The target is an ArnR1-like winged helix-turn-helix domain from Methanosarcinales, a member of a fold family best known for binding DNA. The binder is a nanobody, a single antibody domain that usually reaches its partner through three loops, CDR1, CDR2 and CDR3. Numbering simply counts along each chain as shown.

Target sequence: MRDLIITSNRNYNGDILRKDRSRWEIVQDLLKVTKEEKKVKKTRIMQGAYLDWRNFQRYFVFLLEEGLIENCDSNCYEITKRGEELIRRLDQVDEILNRKV

The site is the end of a helix and the strands that follow it. The helix offers Val61, Leu64, Glu65 and Glu66, and a turn at Gly67 leads into a strand from Ile69 to Asp73. Ser74 sits in the next loop, the returning strand carries Tyr77 and Glu78, and Thr80 lies just beyond. Greasy patches therefore sit among several negative charges.

Starting nanobody: QVQLQESGGGLVQPGGSLRLSCAASGTTSSLRIYGWYRQAPGKERELVASIYSSGRLKYAESVEGRFTISRDNVKNTLYLQMNSLKPEDTAMYYCRDQLTDSWGQGTQVTVSS

Computed backbone of the complex, before any changes:
Amino acid sequence: MRDLIITSNRNYNGDILRKDRSRWEIVQDLLKVTKEEKKVKKTRIMQGAYLDWRNFQRYFVFLLEEGLIENCDSNCYEITKRGEELIRRLDQVDEILNRKV
Amino acid sequence: QVQLQESGGGLVQPGGSLRLSCAASGTTSSLRIYGWYRQAPGKERELVASIYSSGRLKYAESVEGRFTISRDNVKNTLYLQMNSLKPEDTAMYYCRDQLTDSWGQGTQVTVSS
């Protein structure tokens, strides 16, 4: 497994690296990119979360509709307080679930 | 493809009121996430107010308490009620579909004595 990942970024283990993240992992990644870059263009959010255009559009609509991100002035997006709160809650869930030994 | 047409701009004295309308047509069946923006001469376009599908509203600090955004889903029309107008509210006002990044042509609001 590890050797295949190391030797093929686009091969069989590129499929593992491109395995569907859970919906909430993708949302978490999108929100973190938006938070870190502040006042960020749509294309930068897509690129930073490693999504293709079609998948990105679905999640982007969801983020705006739920008020997790919002437009800033003319051509940018920024995270909302709701979006930051969601990051915190998802991080707490991840911490609990990943503490197992 | 959504098409947006603003109306209702004009000349008004300080302290006056105007109501802007934005008619949406095309492939949309209802208003989802829309906003009013404005651009004063020599300034960048700024957000004035947004309305989300949930009914959540957002206002710029400079207009809160004076402006009210609303929508009529039957008429597919977005409104901006502007009260207690000030000279600094003078600008071209645009509506925008924030999901598709579609803009209207704008309507001029001028507040002067």
């Amino acid at each position: 497994m590890r050797d295949l990942i190391i030797t093929s970024n686009r091969n069989y283990n590129g499929d593992i690296l491109r395995k569907d993240r859970s919906r909430w992992e993708i949302v978490q990644d999108l929100l973190k990119v938006t938070k870190e870059e502040k006042k960020v263009k749509k294309t930068r959010i897509m690129q930073g979360a490693y999504l293709d255009w079609r998948n990105f559009q679905r999640y982007f609509v969801f983020l705006l509709e739920e008020g997790l991100i919002e437009n800033c002035d003319s051509n940018c997006y920024e995270i909302t307080k709701r979006g930051e709160e969601l990051i915190r809650r998802l991080d707490q869930v991840d911490e609990i679930l990943n503490r197992k030994v | 493809q959504v098409q947006l047409q603003e109306s209702g701009g004009g000349l008004v004295q300080p302290g006056g009121s105007l109501r802007l309308s934005c008619a949406a047509s095309g492939t949309t069946s209802s208003l989802r996430i829309y906003g009013w923006y404005r651009q004063a001469p020599g300034k960048e376009r700024e957000l004035v107010a947004s309305i989300y599908s949930s009914g959540r509203l957002k206002y710029a600090e400079s207009v809160e308490g004076r402006f009210t955004i609303s929508r009529d889903n039957v008429k597919n029309t977005l409104y901006l009620q502007m009260n207690s107008l000030k000279p600094e509210d003078t600008a071209m006002y645009y509506c925008r579909d924030q999901l598709t990044d579609s803009w209207g042509q704008g309507t001029q609001v001028t507040v002067s004595s």

This was the first template, and each variant was compared with the template of its moment. At the outset the model could not place the binder on the target with any confidence. Everything reported here, structures and effects on binding alike, was calculated, and no experiment has yet tested it.

## Y52R, S53E and D101Y

The first variant carried three mutations: Y52R and S53E in CDR2, and D101Y in CDR3. Predicted effect on the binder's hold on the target: looser. The template stayed as it was.

Arg52 replaced an aromatic ring with a positive charge, Glu53 added a negative one, and Tyr101 removed one. Neither binder was placed reliably, so no contact explains the result. Glu53 may have been unwelcome near so acidic a site, but the three mutations were not separated.

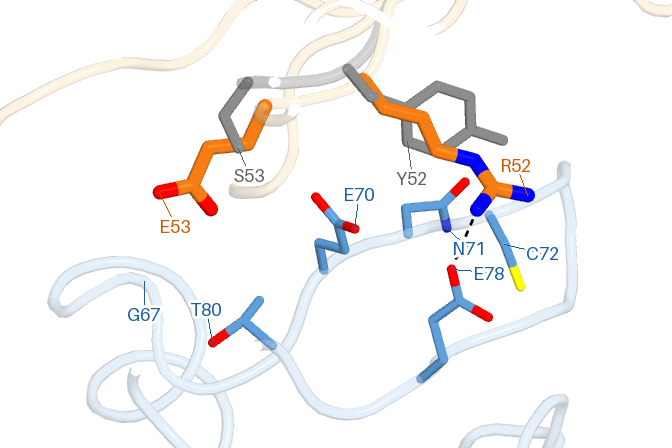
Y52R and S53E in close-up, with old side chains gray, new ones orange and target residues including Gly67, Glu70, Asn71 and Glu78 blue. Here and below, any dashes link polar atoms that lie close in one sampled model; only those that persist from model to model count as bonds in the text.

## Y52N

The next variant changed one CDR2 residue, Tyr52, to asparagine. The mutation was predicted to render the binder less potent at binding the target than the template, which was kept.

Asparagine is polar, like the tyrosine hydroxyl, but much smaller and without a ring. Losing the ring is a plausible reason for the drop. With no dependable pose on either side, it remains an inference from chemistry alone.

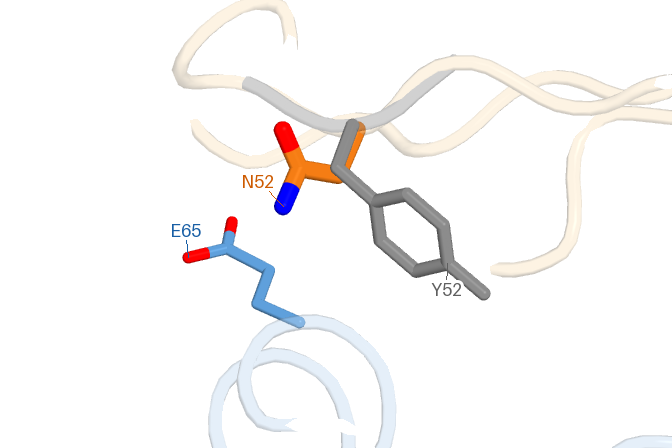
Close-up of Y52N, with Glu65 of the target drawn.

## K58S and R96L

Here two positive charges went at once: K58S at the end of CDR2 and R96L at the start of CDR3. Computed for the pair: weaker binding to the target. Neither mutation was carried forward.

Serine is short and neutral, and leucine is greasy and neutral. Against a target surface rich in glutamate, giving up two positive charges would be expected to cost something. The models did not show which partners were lost, or which of the two mutations mattered more.

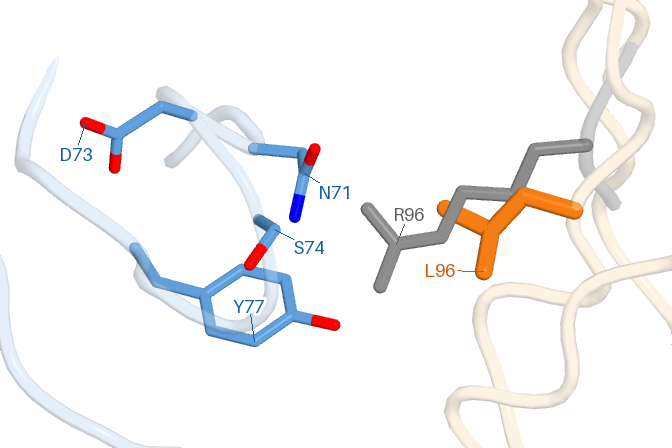
Close-up of R96L, with Asn71, Asp73, Ser74 and Tyr77 of the target drawn.

## D101W

This variant put tryptophan in place of Asp101, late in CDR3. We flagged it as probably looser than the template, by prediction, and the aspartate stayed.

The swap traded a small, negatively charged side chain for the bulkiest aromatic one. That size may simply have been hard to accommodate, but the uncertain poses gave no contact to support the idea.

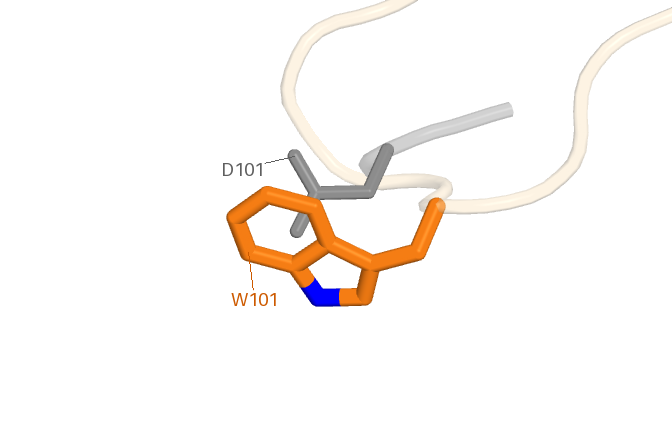
Close-up of D101W, where no target residue lies near enough to be drawn.

## Y34R, K58R and Q98F

Three loops changed together here: Y34R in CDR1, K58R in CDR2 and Q98F in CDR3. Here is what the set was predicted to do to this binder: it lowered affinity. The template was unchanged.

K58R kept the positive charge, so loss of charge at 58 cannot be the reason. Y34R gave up an aromatic ring, and Q98F exchanged a polar side chain for a greasy one. Any of the three could have been responsible, and the unsettled poses did not help us choose.

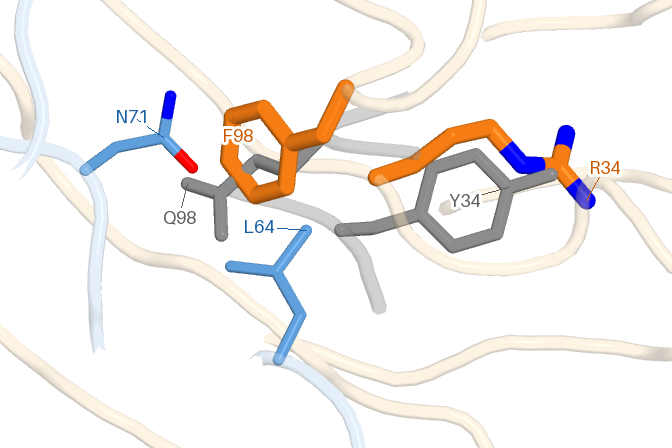
Close-up of Q98F and Y34R, with Leu64 and Asn71 of the target drawn.

## K58H

Lysine 58 came up again, this time alone, as histidine. The predicted change in the binder's hold on the target was again a looser one, and Lys58 stayed in the template.

Histidine is shorter than lysine and mostly uncharged at neutral pH. Weaker attraction to the target's acidic residues is a reasonable guess at the cause, though no reliable contact was there to confirm it.

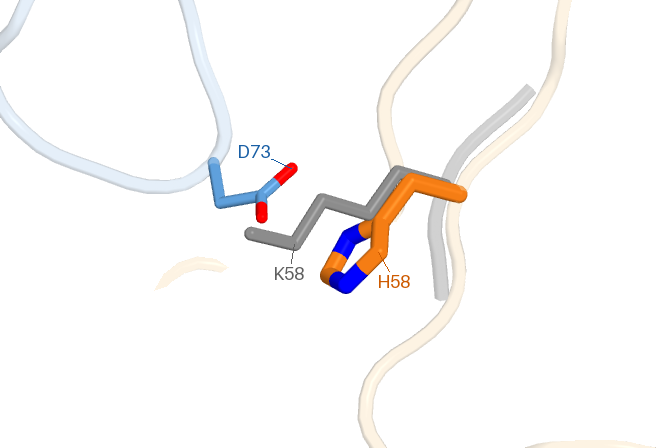
Close-up of K58H, with Asp73 of the target drawn.

## Y52W and L99Y

This variant paired Y52W in CDR2 with L99Y in CDR3. Together they were expected to render the binder less potent than the template at binding the target, so both were dropped.

Trp52 kept an aromatic ring but made it larger, while Tyr99 replaced a compact greasy side chain with a bigger one bearing a hydroxyl. Extra bulk may have been the trouble at one position or both. The models placed neither binder well enough to say.

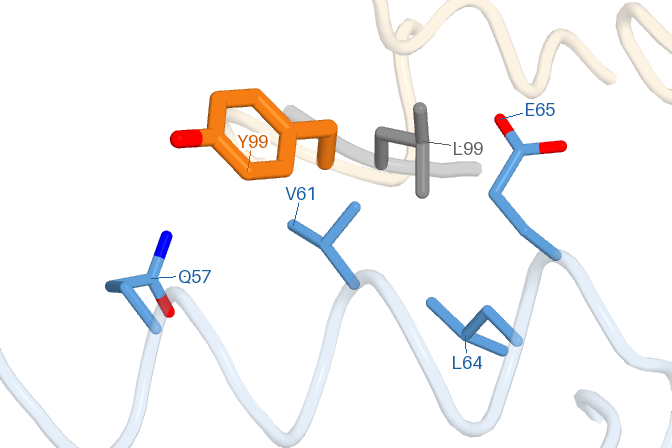
Close-up of L99Y, with Gln57, Val61, Leu64 and Glu65 of the target drawn.

## R56L

Now a single mutation in CDR2, arginine 56 to leucine. Computed for R56L: weaker binding to the target. The arginine was retained.

Leucine is greasy and uncharged, so the variant lost a positive charge that could have answered the target's glutamates. That is an inference, since Arg56 had no dependable modelled partner at this stage.

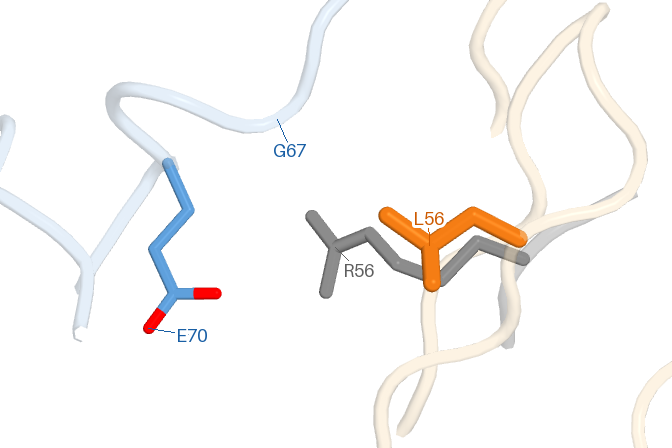
Close-up of R56L, with Gly67 and Glu70 of the target drawn.

## I33V and L57T

This variant made two modest changes, I33V in CDR1 and L57T in CDR2. We flagged it as probably indistinguishable from the template, again by prediction, and neither mutation was adopted.

Valine is a slightly smaller relative of isoleucine, so a small effect there would be unsurprising. Threonine is more polar than leucine, and its neutrality is harder to read. Two opposing effects could also have cancelled, and the poses were too uncertain to tell.

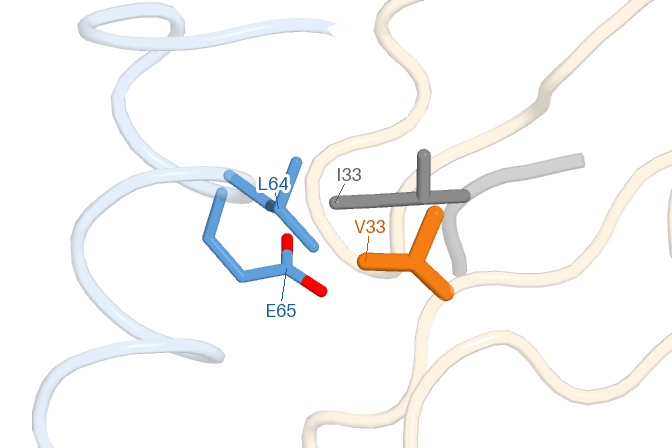
Close-up of I33V, with Leu64 and Glu65 of the target drawn.

## R56D

Back at position 56, arginine became aspartate, a full reversal of charge. The prediction for this binder was that the mutation lowered affinity, and Arg56 stayed.

A negative side chain facing an acidic surface would be expected to repel. The result agreed with that reading, but the models still offered no firm contact at this position.

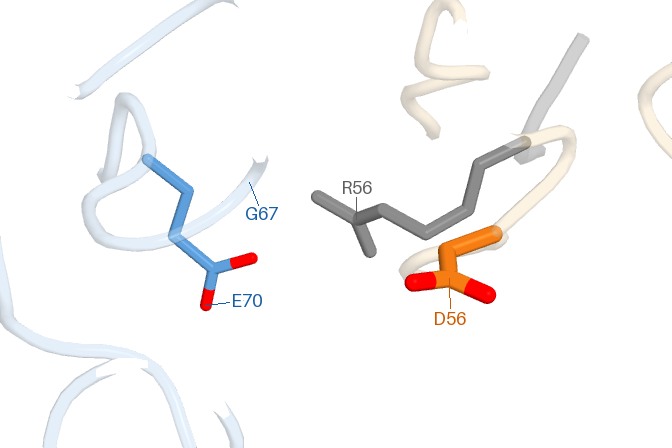
Close-up of R56D, with Gly67 and Glu70 of the target drawn.

## R56P

The same arginine was next changed to proline. The hold on the target was predicted to be looser, and the template did not move.

Proline removes the charge and also stiffens the chain. Leucine, aspartate and proline have little in common except that none is positive, so the missing charge is the simplest shared explanation, though not a proven one.

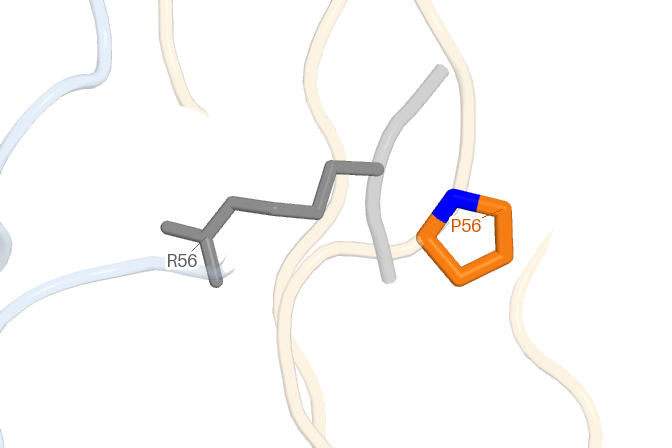
Close-up of R56P, where no target residue lies near enough to be drawn.

## I33G and D101H

This pair joined I33G in CDR1 to D101H in CDR3. It was predicted to render the binder less potent than the template at binding the target, and both mutations were left behind.

Glycine has no side chain beyond a hydrogen, so I33G gave up all the greasy surface at that position. That may have hurt, but D101H changed at the same time and the poses were unreliable, so the blame cannot be assigned.

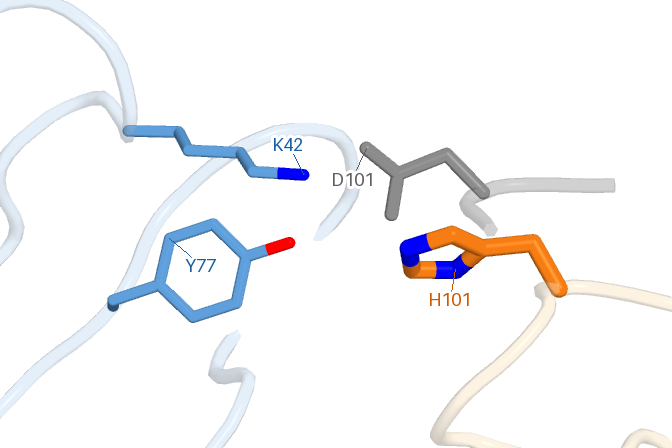
Close-up of D101H, with Lys42 and Tyr77 of the target drawn.

## S53T and R56L

R56L returned here with a CDR2 neighbour, S53T. Computed for the two together: weaker binding to the target. The template kept Ser53 and Arg56.

Threonine is only a little larger than serine and keeps its hydroxyl. R56L had already been predicted to weaken binding alone, so loss of the arginine's charge probably contributed. What S53T did by itself remains unknown.

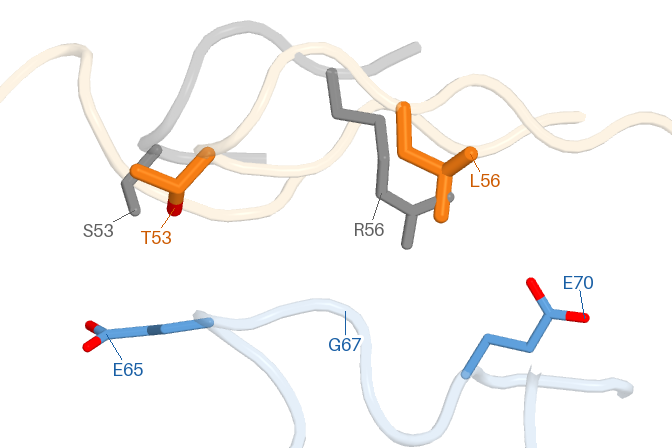
Close-up of S53T and R56L, with Glu65, Gly67 and Glu70 of the target drawn.

## Y52H

Tyrosine 52 in CDR2 now became histidine, with nothing else altered. We flagged this one as probably tighter than the template, on the computed evidence, and Y52H was carried forward.

The model now placed the binder with confidence. The His52 side chain hydrogen-bonded to the target's backbone at Leu64 and Glu65, and it also rested against Gly67. A compact ring that is also polar seems to suit this turn. Tyrosine's own contacts were never clearly modelled, so a direct before-and-after comparison is not possible.

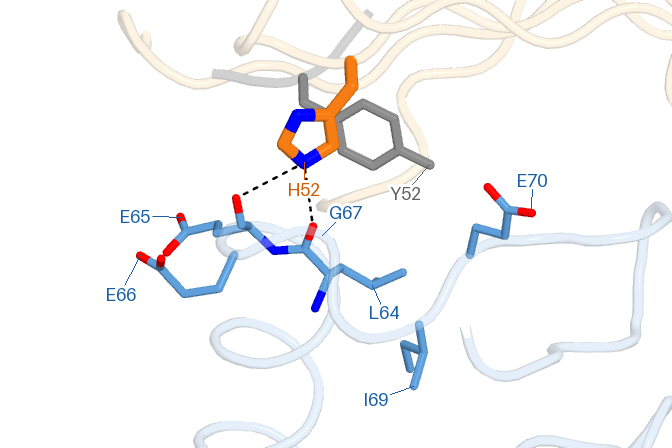
Close-up of Y52H, with Leu64, Glu65, Glu66, Gly67, Ile69 and Glu70 of the target drawn.

## T28D and I33Y

Two CDR1 mutations were added to the His52 template: T28D and I33Y. Here is what they were predicted to do to this binder: they raised affinity, and by a large margin. Both were carried forward.

Ile33 had lain against the target's Leu64. Tyr33 kept that contact, reached Glu70 as well, and its side chain hydrogen-bonded to the backbone of Asn71. An aromatic ring with a polar tip plausibly suits this mix of greasy and polar surface. Nearby, the binder's Arg32 came up against Glu65 and Arg96 against Ser74, while Tyr37 lost a hydrogen bond to Asn71 and Lys58 lost its packing against Glu70. Residue 28 had no lasting contact before or after. The contacts therefore point to Tyr33, but no variant separated the two.

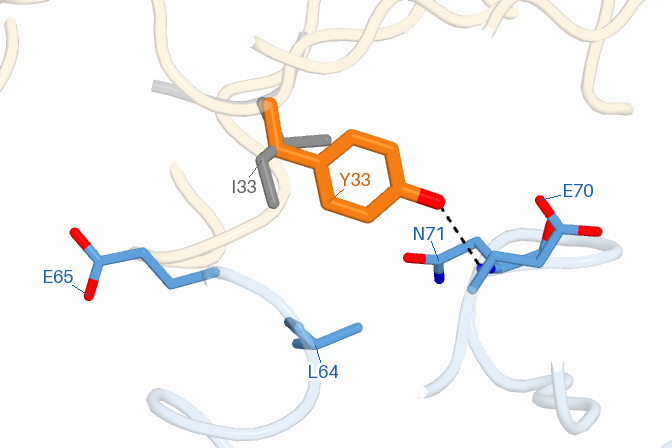
Close-up of I33Y, with Leu64, Glu65, Glu70 and Asn71 of the target drawn.

## Y33F, R96L and L99Y

This variant changed three residues that all touched the target in the template: Y33F in CDR1, with R96L and L99Y in CDR3. The predicted hold on the target was much looser, and none of the three was kept.

Before the change, Tyr33 made the contacts just described, the Arg96 side chain hydrogen-bonded to the backbone of Ser74, and Leu99 nestled against Leu64 and Glu65. Afterwards the confident placement was gone. Phenylalanine lacks tyrosine's hydroxyl and leucine cannot hydrogen-bond through its side chain, so lost polar contacts may explain part of the fall. The shares cannot be divided.

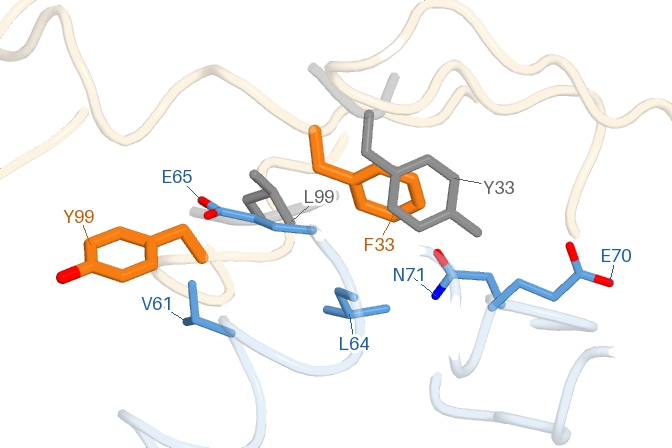
Close-up of L99Y and Y33F, with Val61, Leu64, Glu65, Glu70 and Asn71 of the target drawn.

## Y33K

Here Tyr33 alone was replaced, by lysine. The mutation was predicted to render the binder far less potent than the template at binding the target, and Tyr33 stayed.

With no other change, this result belongs to position 33. The contacts with Leu64, Glu70 and Asn71 were no longer confidently modelled. Lysine brings a positive charge to an acidic neighbourhood, yet that evidently did not make up for the lost aromatic ring, at least in the prediction.

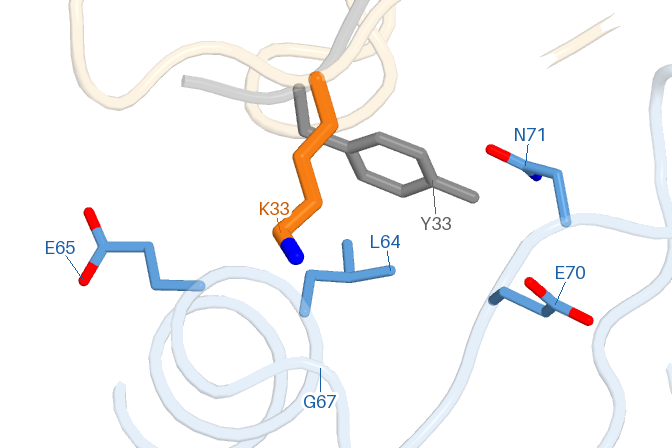
Close-up of Y33K, with Leu64, Glu65, Gly67, Glu70 and Asn71 of the target drawn.

## S30G, Q98N and L99I

The last variant combined S30G in CDR1 with Q98N and L99I in CDR3. Computed for the trio: tighter binding to the target. All three mutations joined the template.

Leu99 had been touching Leu64 and Glu65. Ile99 kept both and added Val61, a small gain in greasy contact that may account for some of the improvement. Residue 98 only grazed Leu64 and Asn71, as glutamine or as asparagine, and residue 30 had no steady contact either way. L99I is thus the likeliest contributor, but it was never tested alone.

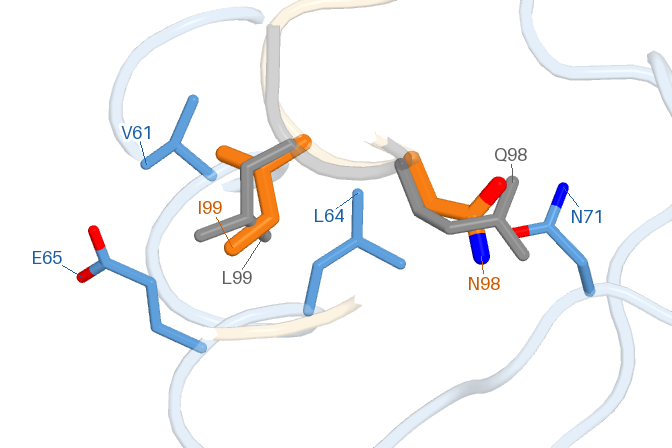
Close-up of L99I and Q98N, with Val61, Leu64, Glu65 and Asn71 of the target drawn.

## What this target wants from a binder

The best design overall was this last one, which carried T28D, S30G, I33Y, Y52H, Q98N and L99I and was predicted to bind far better than the starting nanobody.

Final nanobody: QVQLQESGGGLVQPGGSLRLSCAASGTDSGLRYYGWYRQAPGKERELVASIHSSGRLKYAESVEGRFTISRDNVKNTLYLQMNSLKPEDTAMYYCRDNITDSWGQGTQVTVSS

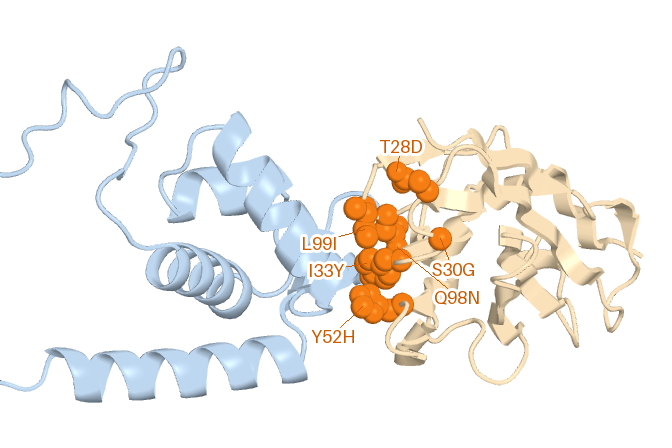
The whole final complex, with the target pale blue, the binder pale orange and the side chains that differ from the start shown as orange spheres.

The predictions favored a binder that meets the helix end and the following strand with three kinds of side chain. The first is aromatic and polar at once. Position 33 favored tyrosine, which covered Leu64 and Glu70 and hydrogen-bonded to the backbone of Asn71. Lysine there was predicted to be far worse on its own, while phenylalanine and glycine fell only in company with other mutations. Position 52 favored histidine, whose side chain in the final model hydrogen-bonded to the backbone of Leu64, Glu65 and Gly67. Asparagine was worse alone, and arginine and tryptophan were worse in combinations.

The second kind is positive charge. In the final model Arg32 paired with Glu65, Arg56 with Glu70, and Lys58 with both Glu70 and Glu78. Every replacement of Arg56 was predicted to weaken binding, and so was histidine at 58. Arginine at 58 was tried only alongside other changes, so it remains an open question. Arg96 worked differently, hydrogen-bonding to the backbone of Ser74, and leucine there appeared only in weaker combinations.

The third kind is compact and greasy. Position 99 favored isoleucine against Val61 and Leu64, whereas tyrosine featured twice in weaker combinations. The framework helped too: Tyr37 lay against Asp73 and Ser74, Leu47 covered Cys72 and hydrogen-bonded through its own backbone to Asp73, and Trp103 rested on Ser74.

What the predictions advise against is removing positive charge at 56 or 58, giving up the tyrosine at 33, or putting tryptophan in place of Asp101. Histidine and tyrosine at 101 also did poorly, though never alone.